Substitutions in a minibinder against a FeoA-like protein

A phenylalanine on a helix is the only aromatic residue at this site on the target, the ferrous iron transporter FeoA-like domain-containing protein of Wolinella succinogenes. The rest of the site mixes aliphatic, polar and charged side chains.

Target sequence: MKLHELQKGEKAVVKGLPSDQILRERLHSFGIFKESHLEVKEVSLVKATLVVALNQSLMILRSSEAESIEVEKLVS

Starting minibinder, 84 residues: NNINDPNSPIFQDQLEITKELVVELFNDRHKEEPGLSLEQIIDILMEKMERLYEEAGQKKRFKLSAPSIQKALEERAAAVAAAQ

Predicted starting complex, target first:
């Protein structure tokens, strides 16, 4: 599934990074790599942007960018 | 490219995306609580953003001031009006 499909409070593991090198490097700069654990902290009602948290970082993404990130949802 | 360097492209991109998020959250809060003033909603959002950064363990990134939020709201409203 893609990262933009997650709802507030859901957790996931990154399974695939985008092929776009610029976006991939931006994710790496925030500490987001394959097998990183993410939690969605906020999603606007229109779902145009979302806030994801890692262990020591918070990154804000456009939904269009999150569509290129493959994740596996974690069941708590 | 250092995400803590205000002159880096990565920092500037995240600042713009942060403004987009804040405008969207402002509209959400205004819809939920239409009796709140502009200033009251901005204060609520600034506190929410600070809490999000603290809970993630992130220090000192992309802090927005109340004037910056107000400017971002004005720019978004102008863009919506121009699109109609």
């Amino acid at each position: 599934m893609k990262l933009h499909e997650l709802q507030k409070g859901e957790k996931a593991v990154v399974k695939g990074l985008p092929s776009d090198q610029i976006l991939r490097e931006r994710l790496h700069s925030f500490g987001i790599f394959k097998e990183s654990h993410l939690e969605v902290k906020e999603v606007s009602l229109v779902k145009a942007t979302l806030v994801v948290a890692l262990n020591q970082s918070l990154m804000i993404l456009r939904s269009s960018e999150a569509e290129s990130i493959e994740v596996e949802k974690l069941v708590s | 490219n250092n995400i803590n360097d205000p002159n880096s492209p990565i920092f500037q991109d995240q600042l713009e995306i942060t403004k987009e998020l804040v405008v969207e959250l402002f509209n959400d809060r205004h819809k939920e609580e239409p009796g709140l003033s502009l200033e009251q909603i901005i204060d609520i959002l600034m506190e929410k953003m600070e809490r999000l950064y603290e809970e993630a363990g992130q220090k000192k990134r992309f802090k927005l001031s109340a004037p910056s939020i107000q400017k971002a709201l004005e720019e978004r409203a102008a863009a919506v009006a121009a699109a109609q």

All structures and binding outcomes here are computer predictions, judged by a model's score for the interface, and none is measured. Each mutant makes one substitution in the template, meaning the best binder so far, and only a superior mutant replaces it.

Q: What does L21→D, in the binder's first helix, do?

A: Predicted affinity is far lower. Leucine packs against target T49, V51 and I60, whereas the aspartate mutant cannot be placed reliably. Burying a charge on this largely nonpolar strand surface is probably costly.

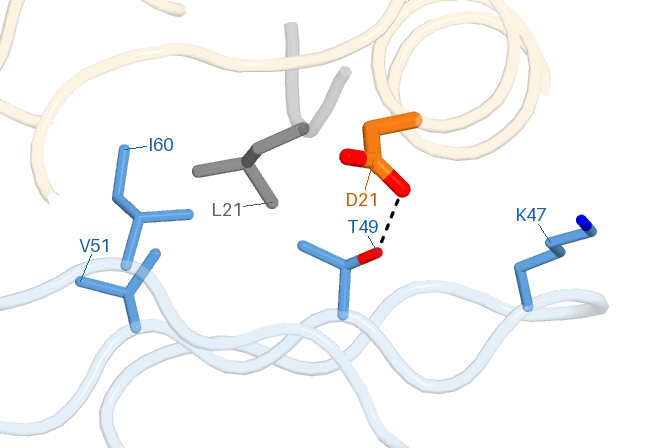
L21→D with target K47, T49, V51 and I60, showing the old side chain in gray, the new in orange and target residues in blue. Only one of the repeated predictions is pictured each time, with dashes for its possible hydrogen bonds; some don't hold up in repeat predictions, and the text doesn't count them.

Q: How does N27→D, further along that helix, fare?

A: It is superior by the score and becomes the template. Neither side chain holds a steady target contact. Elsewhere, binder I10 gains target F30, binder Q14 packs against target I60, and binder D13 nears the like-charged target E65. Local contacts do not explain the gain.

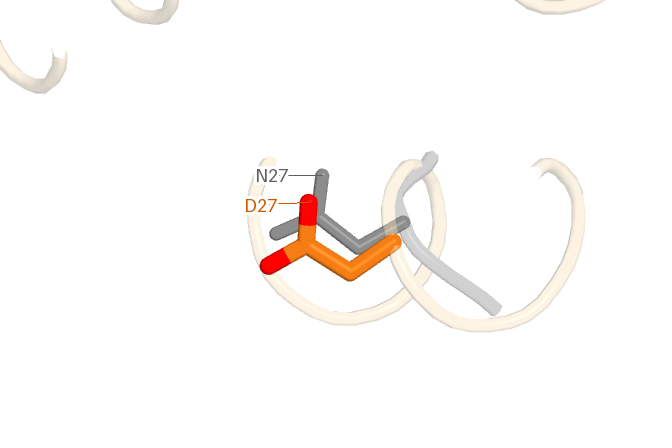
N27→D, with no target residue near enough to draw.

Q: What follows from D28→A, next door?

A: Predicted affinity is much lower. Alanine still touches target L45, in a loop, but loses aspartate's hydrogen bond to its backbone. Binder E24 also loses contacts with target A48 and T49, suggesting that the bond steadies this whole stretch.

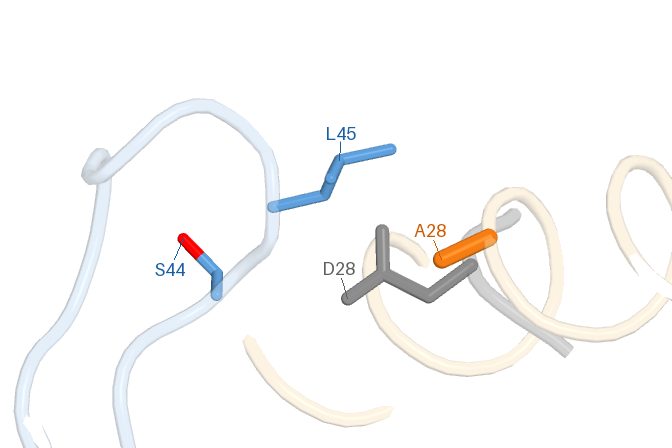
D28→A beside target S44 and L45.

Q: How does K48→P, in the second helix, compare?

A: By the score, it is far inferior. Lysine forms a salt bridge with target E42, despite lying near target K8. Proline keeps no lasting contact, and the binder shifts position. Both the lost bridge and proline's tendency to break helices may contribute.

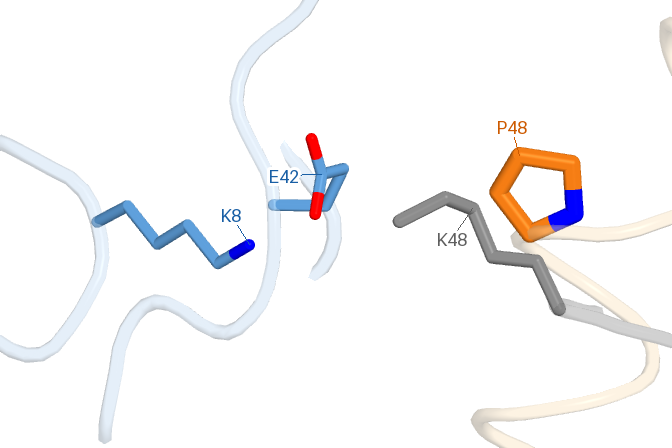
K48→P with target K8 and E42.

Q: What happens with E24→D, in the first helix?

A: Predicted affinity is lower. Glutamate hydrogen-bonds to target S44 and T49, including the T49 backbone, and also lies against V46 and A48. Aspartate retains only packing with S44, so the same charge apparently needs a longer reach.

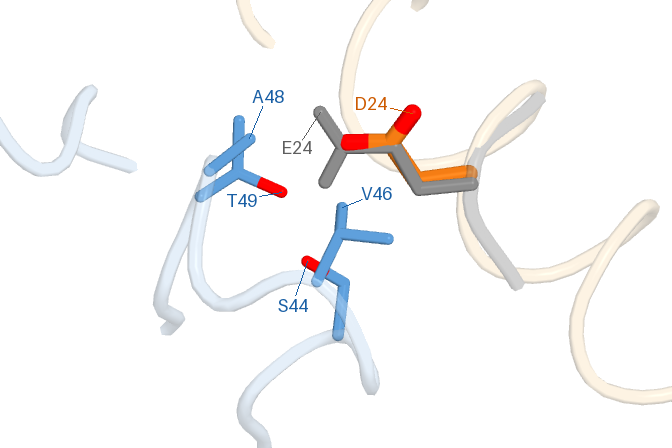
E24→D among target S44, V46, A48 and T49.

Q: And Y53→W, in the second helix?

A: This mutant is inferior by the score. Both rings rest on target L58, so the contacts leave the difference unexplained.

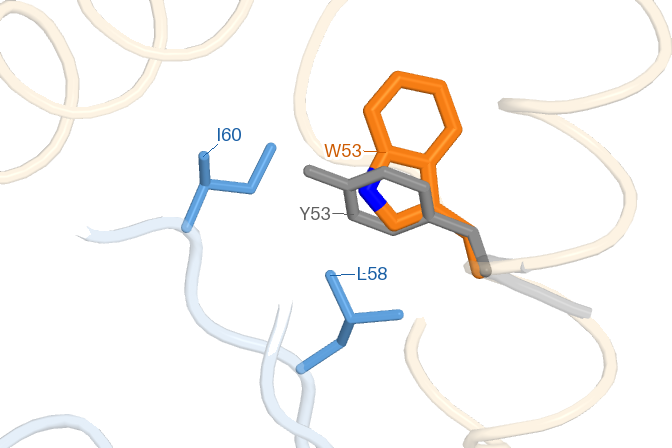
Y53→W near target L58 and I60.

Q: What is the effect of D28→E?

A: Predicted affinity is lower. Glutamate keeps the bond to the target L45 backbone and adds contact with S44, but binder E24 loses its packing and backbone bond at target T49. The extra length may displace neighbouring contacts.

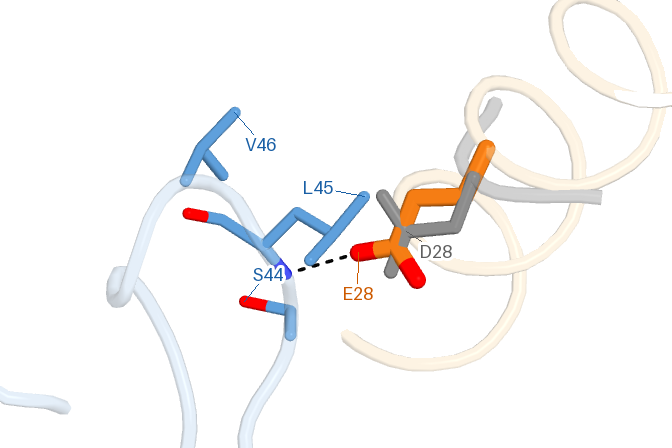
D28→E alongside target S44 and L45.

Q: Where does E24→G stand against the template?

A: It is inferior by the score. Glycine only grazes target S44, V46 and K47, with no side chain to replace glutamate's hydrogen bonds. Their loss probably accounts for the decline.

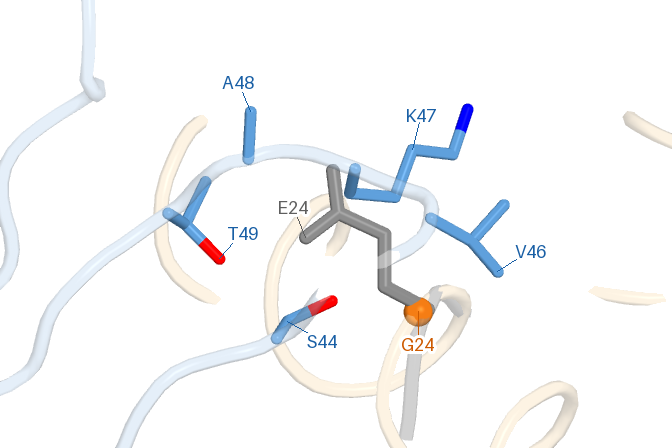
E24→G with target S44, V46, K47, A48 and T49.

Q: What does L21→N bring?

A: Predicted affinity is far lower. Leucine's packing on target T49, V51 and I60 gives way to an uncertain placement of the binder. Since neutral asparagine fares like aspartate, the likely problem is lost hydrophobic packing, beyond any cost of charge.

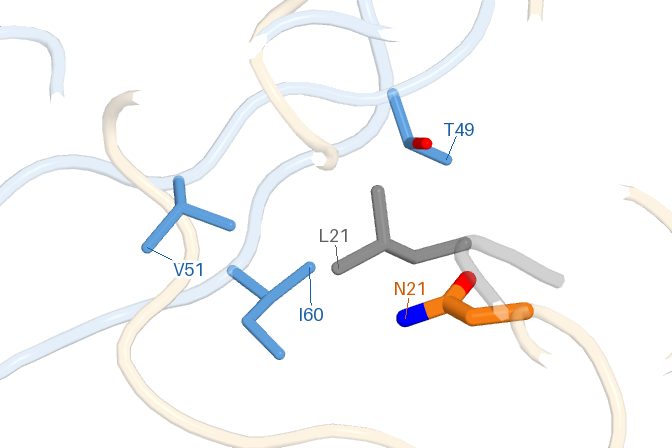
L21→N laid onto the template's pose, with target T49, V51 and I60.

Q: How does D28→M turn out?

A: It is greatly inferior by the score. Like alanine, methionine touches target L45 without bonding to its backbone, and binder E24 again loses contacts with target A48 and T49. Glutamate keeps that bond and suffers less, which points to the value of a hydrogen-bond acceptor here.

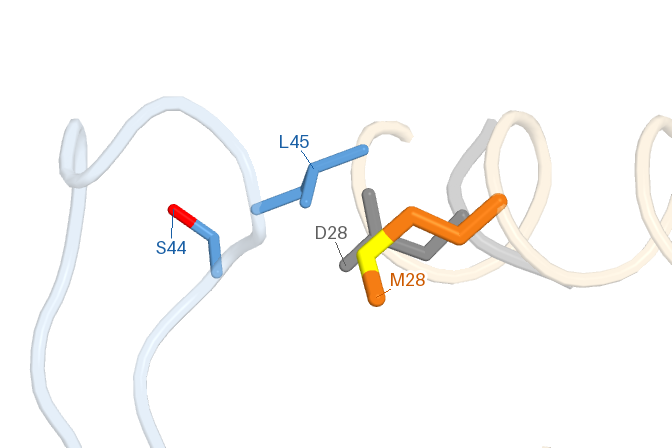
D28→M next to target S44 and L45.

Q: What comes of I17→Y, in the first helix?

A: Predicted affinity is lower. Tyrosine preserves isoleucine's packing on target I60, L61 and R62 and adds hydrogen bonds to R26, R62 and E65. However, binder I3 parts from target S29, and binder E24 stops packing against target T49. Accommodating the ring may cost more than its bonds repay.

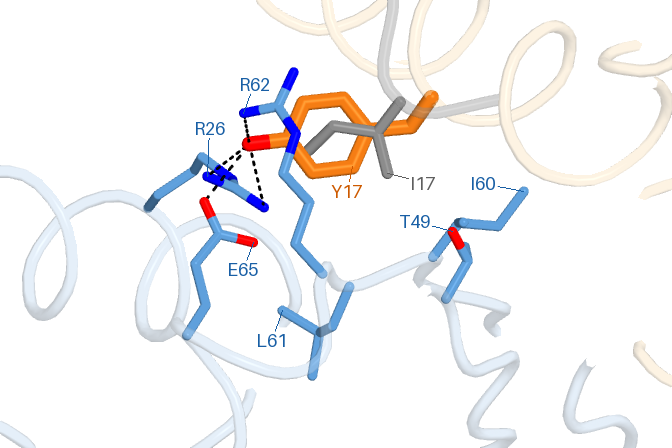
I17→Y amid target R26, T49, I60, L61, R62 and E65.

Q: What about D13→T, one turn earlier?

A: Predicted affinity is higher, and this mutant becomes the template. Aspartate forms a salt bridge with target R26 but sits near the negative target E65. Threonine simply packs against R26, which binder Q14 now also contacts. Relief from repulsion plausibly outweighs the lost bridge.

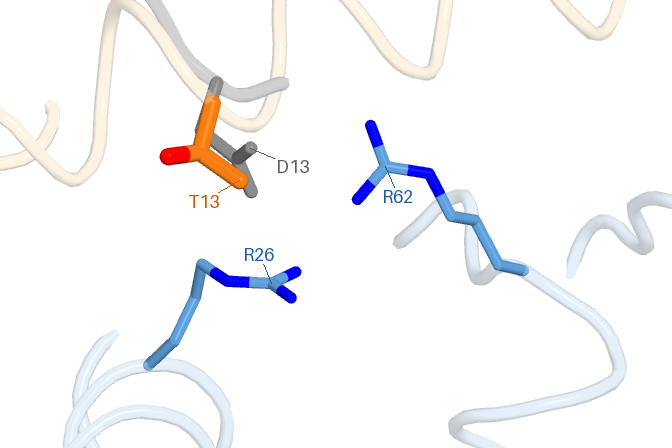
D13→T with target R26 and R62.

Q: How does E32→L, late in the first helix, perform?

A: It is superior by the score and is carried forward. Glutamate has no stable partner on the target, while leucine meets target L45, probably extending the hydrophobic interface. Binder I10 and R61 also gain contact with target F30, and R61 bonds to the target L58 backbone.

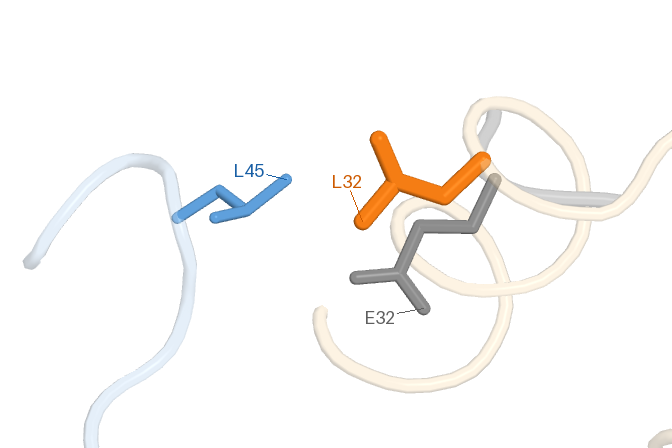
E32→L beside target L45.

Q: What results from Q14→A, in the same helix?

A: Predicted affinity is much lower. Glutamine lies against target F30 and I60 and hydrogen-bonds to the I60 backbone. With alanine, no dependable complex emerges, suggesting that this combination of packing and bonding anchors the helix.

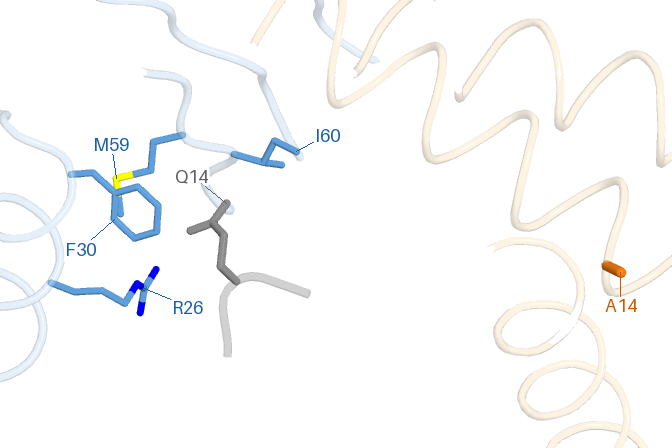
Q14→A laid onto the template's pose, with target R26, F30, M59 and I60.

Q: How does E24→T compare with the template?

A: By the score, it is far inferior. Glutamate's network around target S44 and T49 gives way to an unresolved binding position. Like aspartate and glycine, threonine presumably lacks the reach. Its branching might add a penalty, though the template has also changed since those mutants.

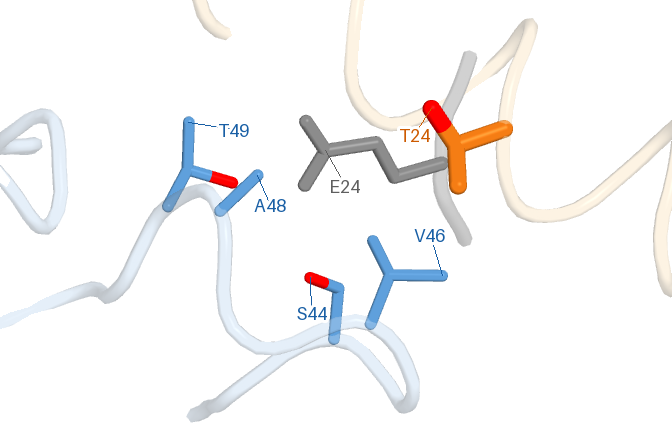
E24→T laid onto the template's pose, with target S44, V46, A48 and T49.

Q: What does T18→L, in the middle of the first helix, do?

A: Predicted affinity is far lower. Threonine sits against target I60, and the leucine mutant finds no trustworthy placement. Although leucine suits a nonpolar partner, the space may be too tight for it.

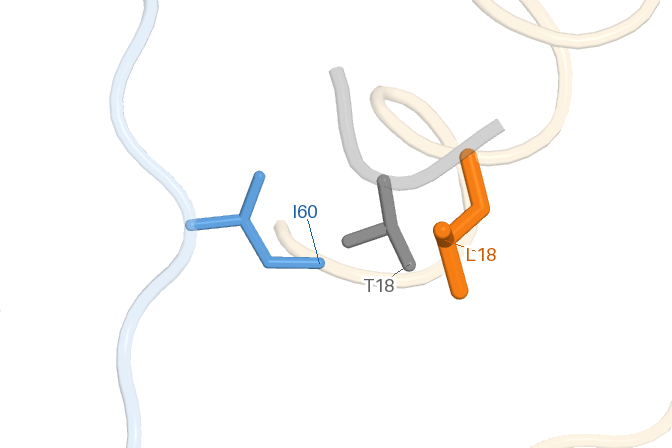
T18→L next to target I60.

The best design combines N27→D, D13→T and E32→L. Its predicted affinity is far higher than that of the starting binder, and its interface is modelled with confidence.

Final sequence: NNINDPNSPIFQTQLEITKELVVELFDDRHKLEPGLSLEQIIDILMEKMERLYEEAGQKKRFKLSAPSIQKALEERAAAVAAAQ

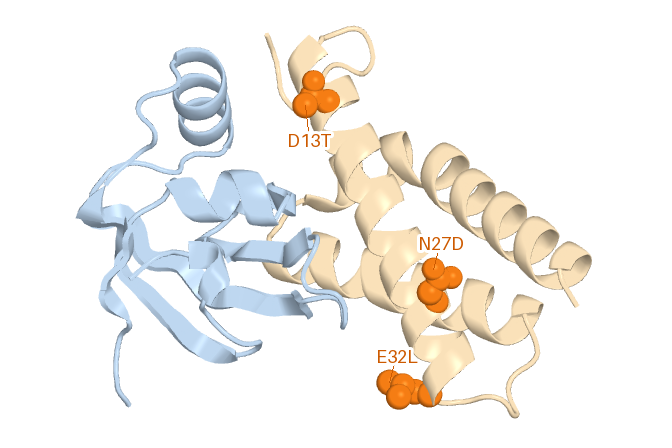
The final complex, with the target pale blue, the binder pale orange and the side chains changed from the start as orange spheres.

For this target, the predictions favor a helix that lays closely fitting side chains across the strands around target I60. Binder L21 supplies hydrophobic packing, I17 aliphatic bulk of moderate size, and T18 a compact fit. Polar anchors flank this core: binder Q14 bonds to the target I60 backbone, the long carboxylate of binder E24 reaches target S44 and T49, and the short one of binder D28 meets the target L45 backbone. Binder K48 adds a salt bridge to target E42, although only proline is tested against it.

At the edges, the predictions favor neutral threonine at binder position 13, near target R26, leucine at 32 against target L45, and, for unclear reasons, aspartate at 27. They disfavor polar residues at 21, shorter side chains at 14 and 24, nonpolar or longer ones at 28, proline at 48, and the bulkier replacements tried at 17, 18 and 53.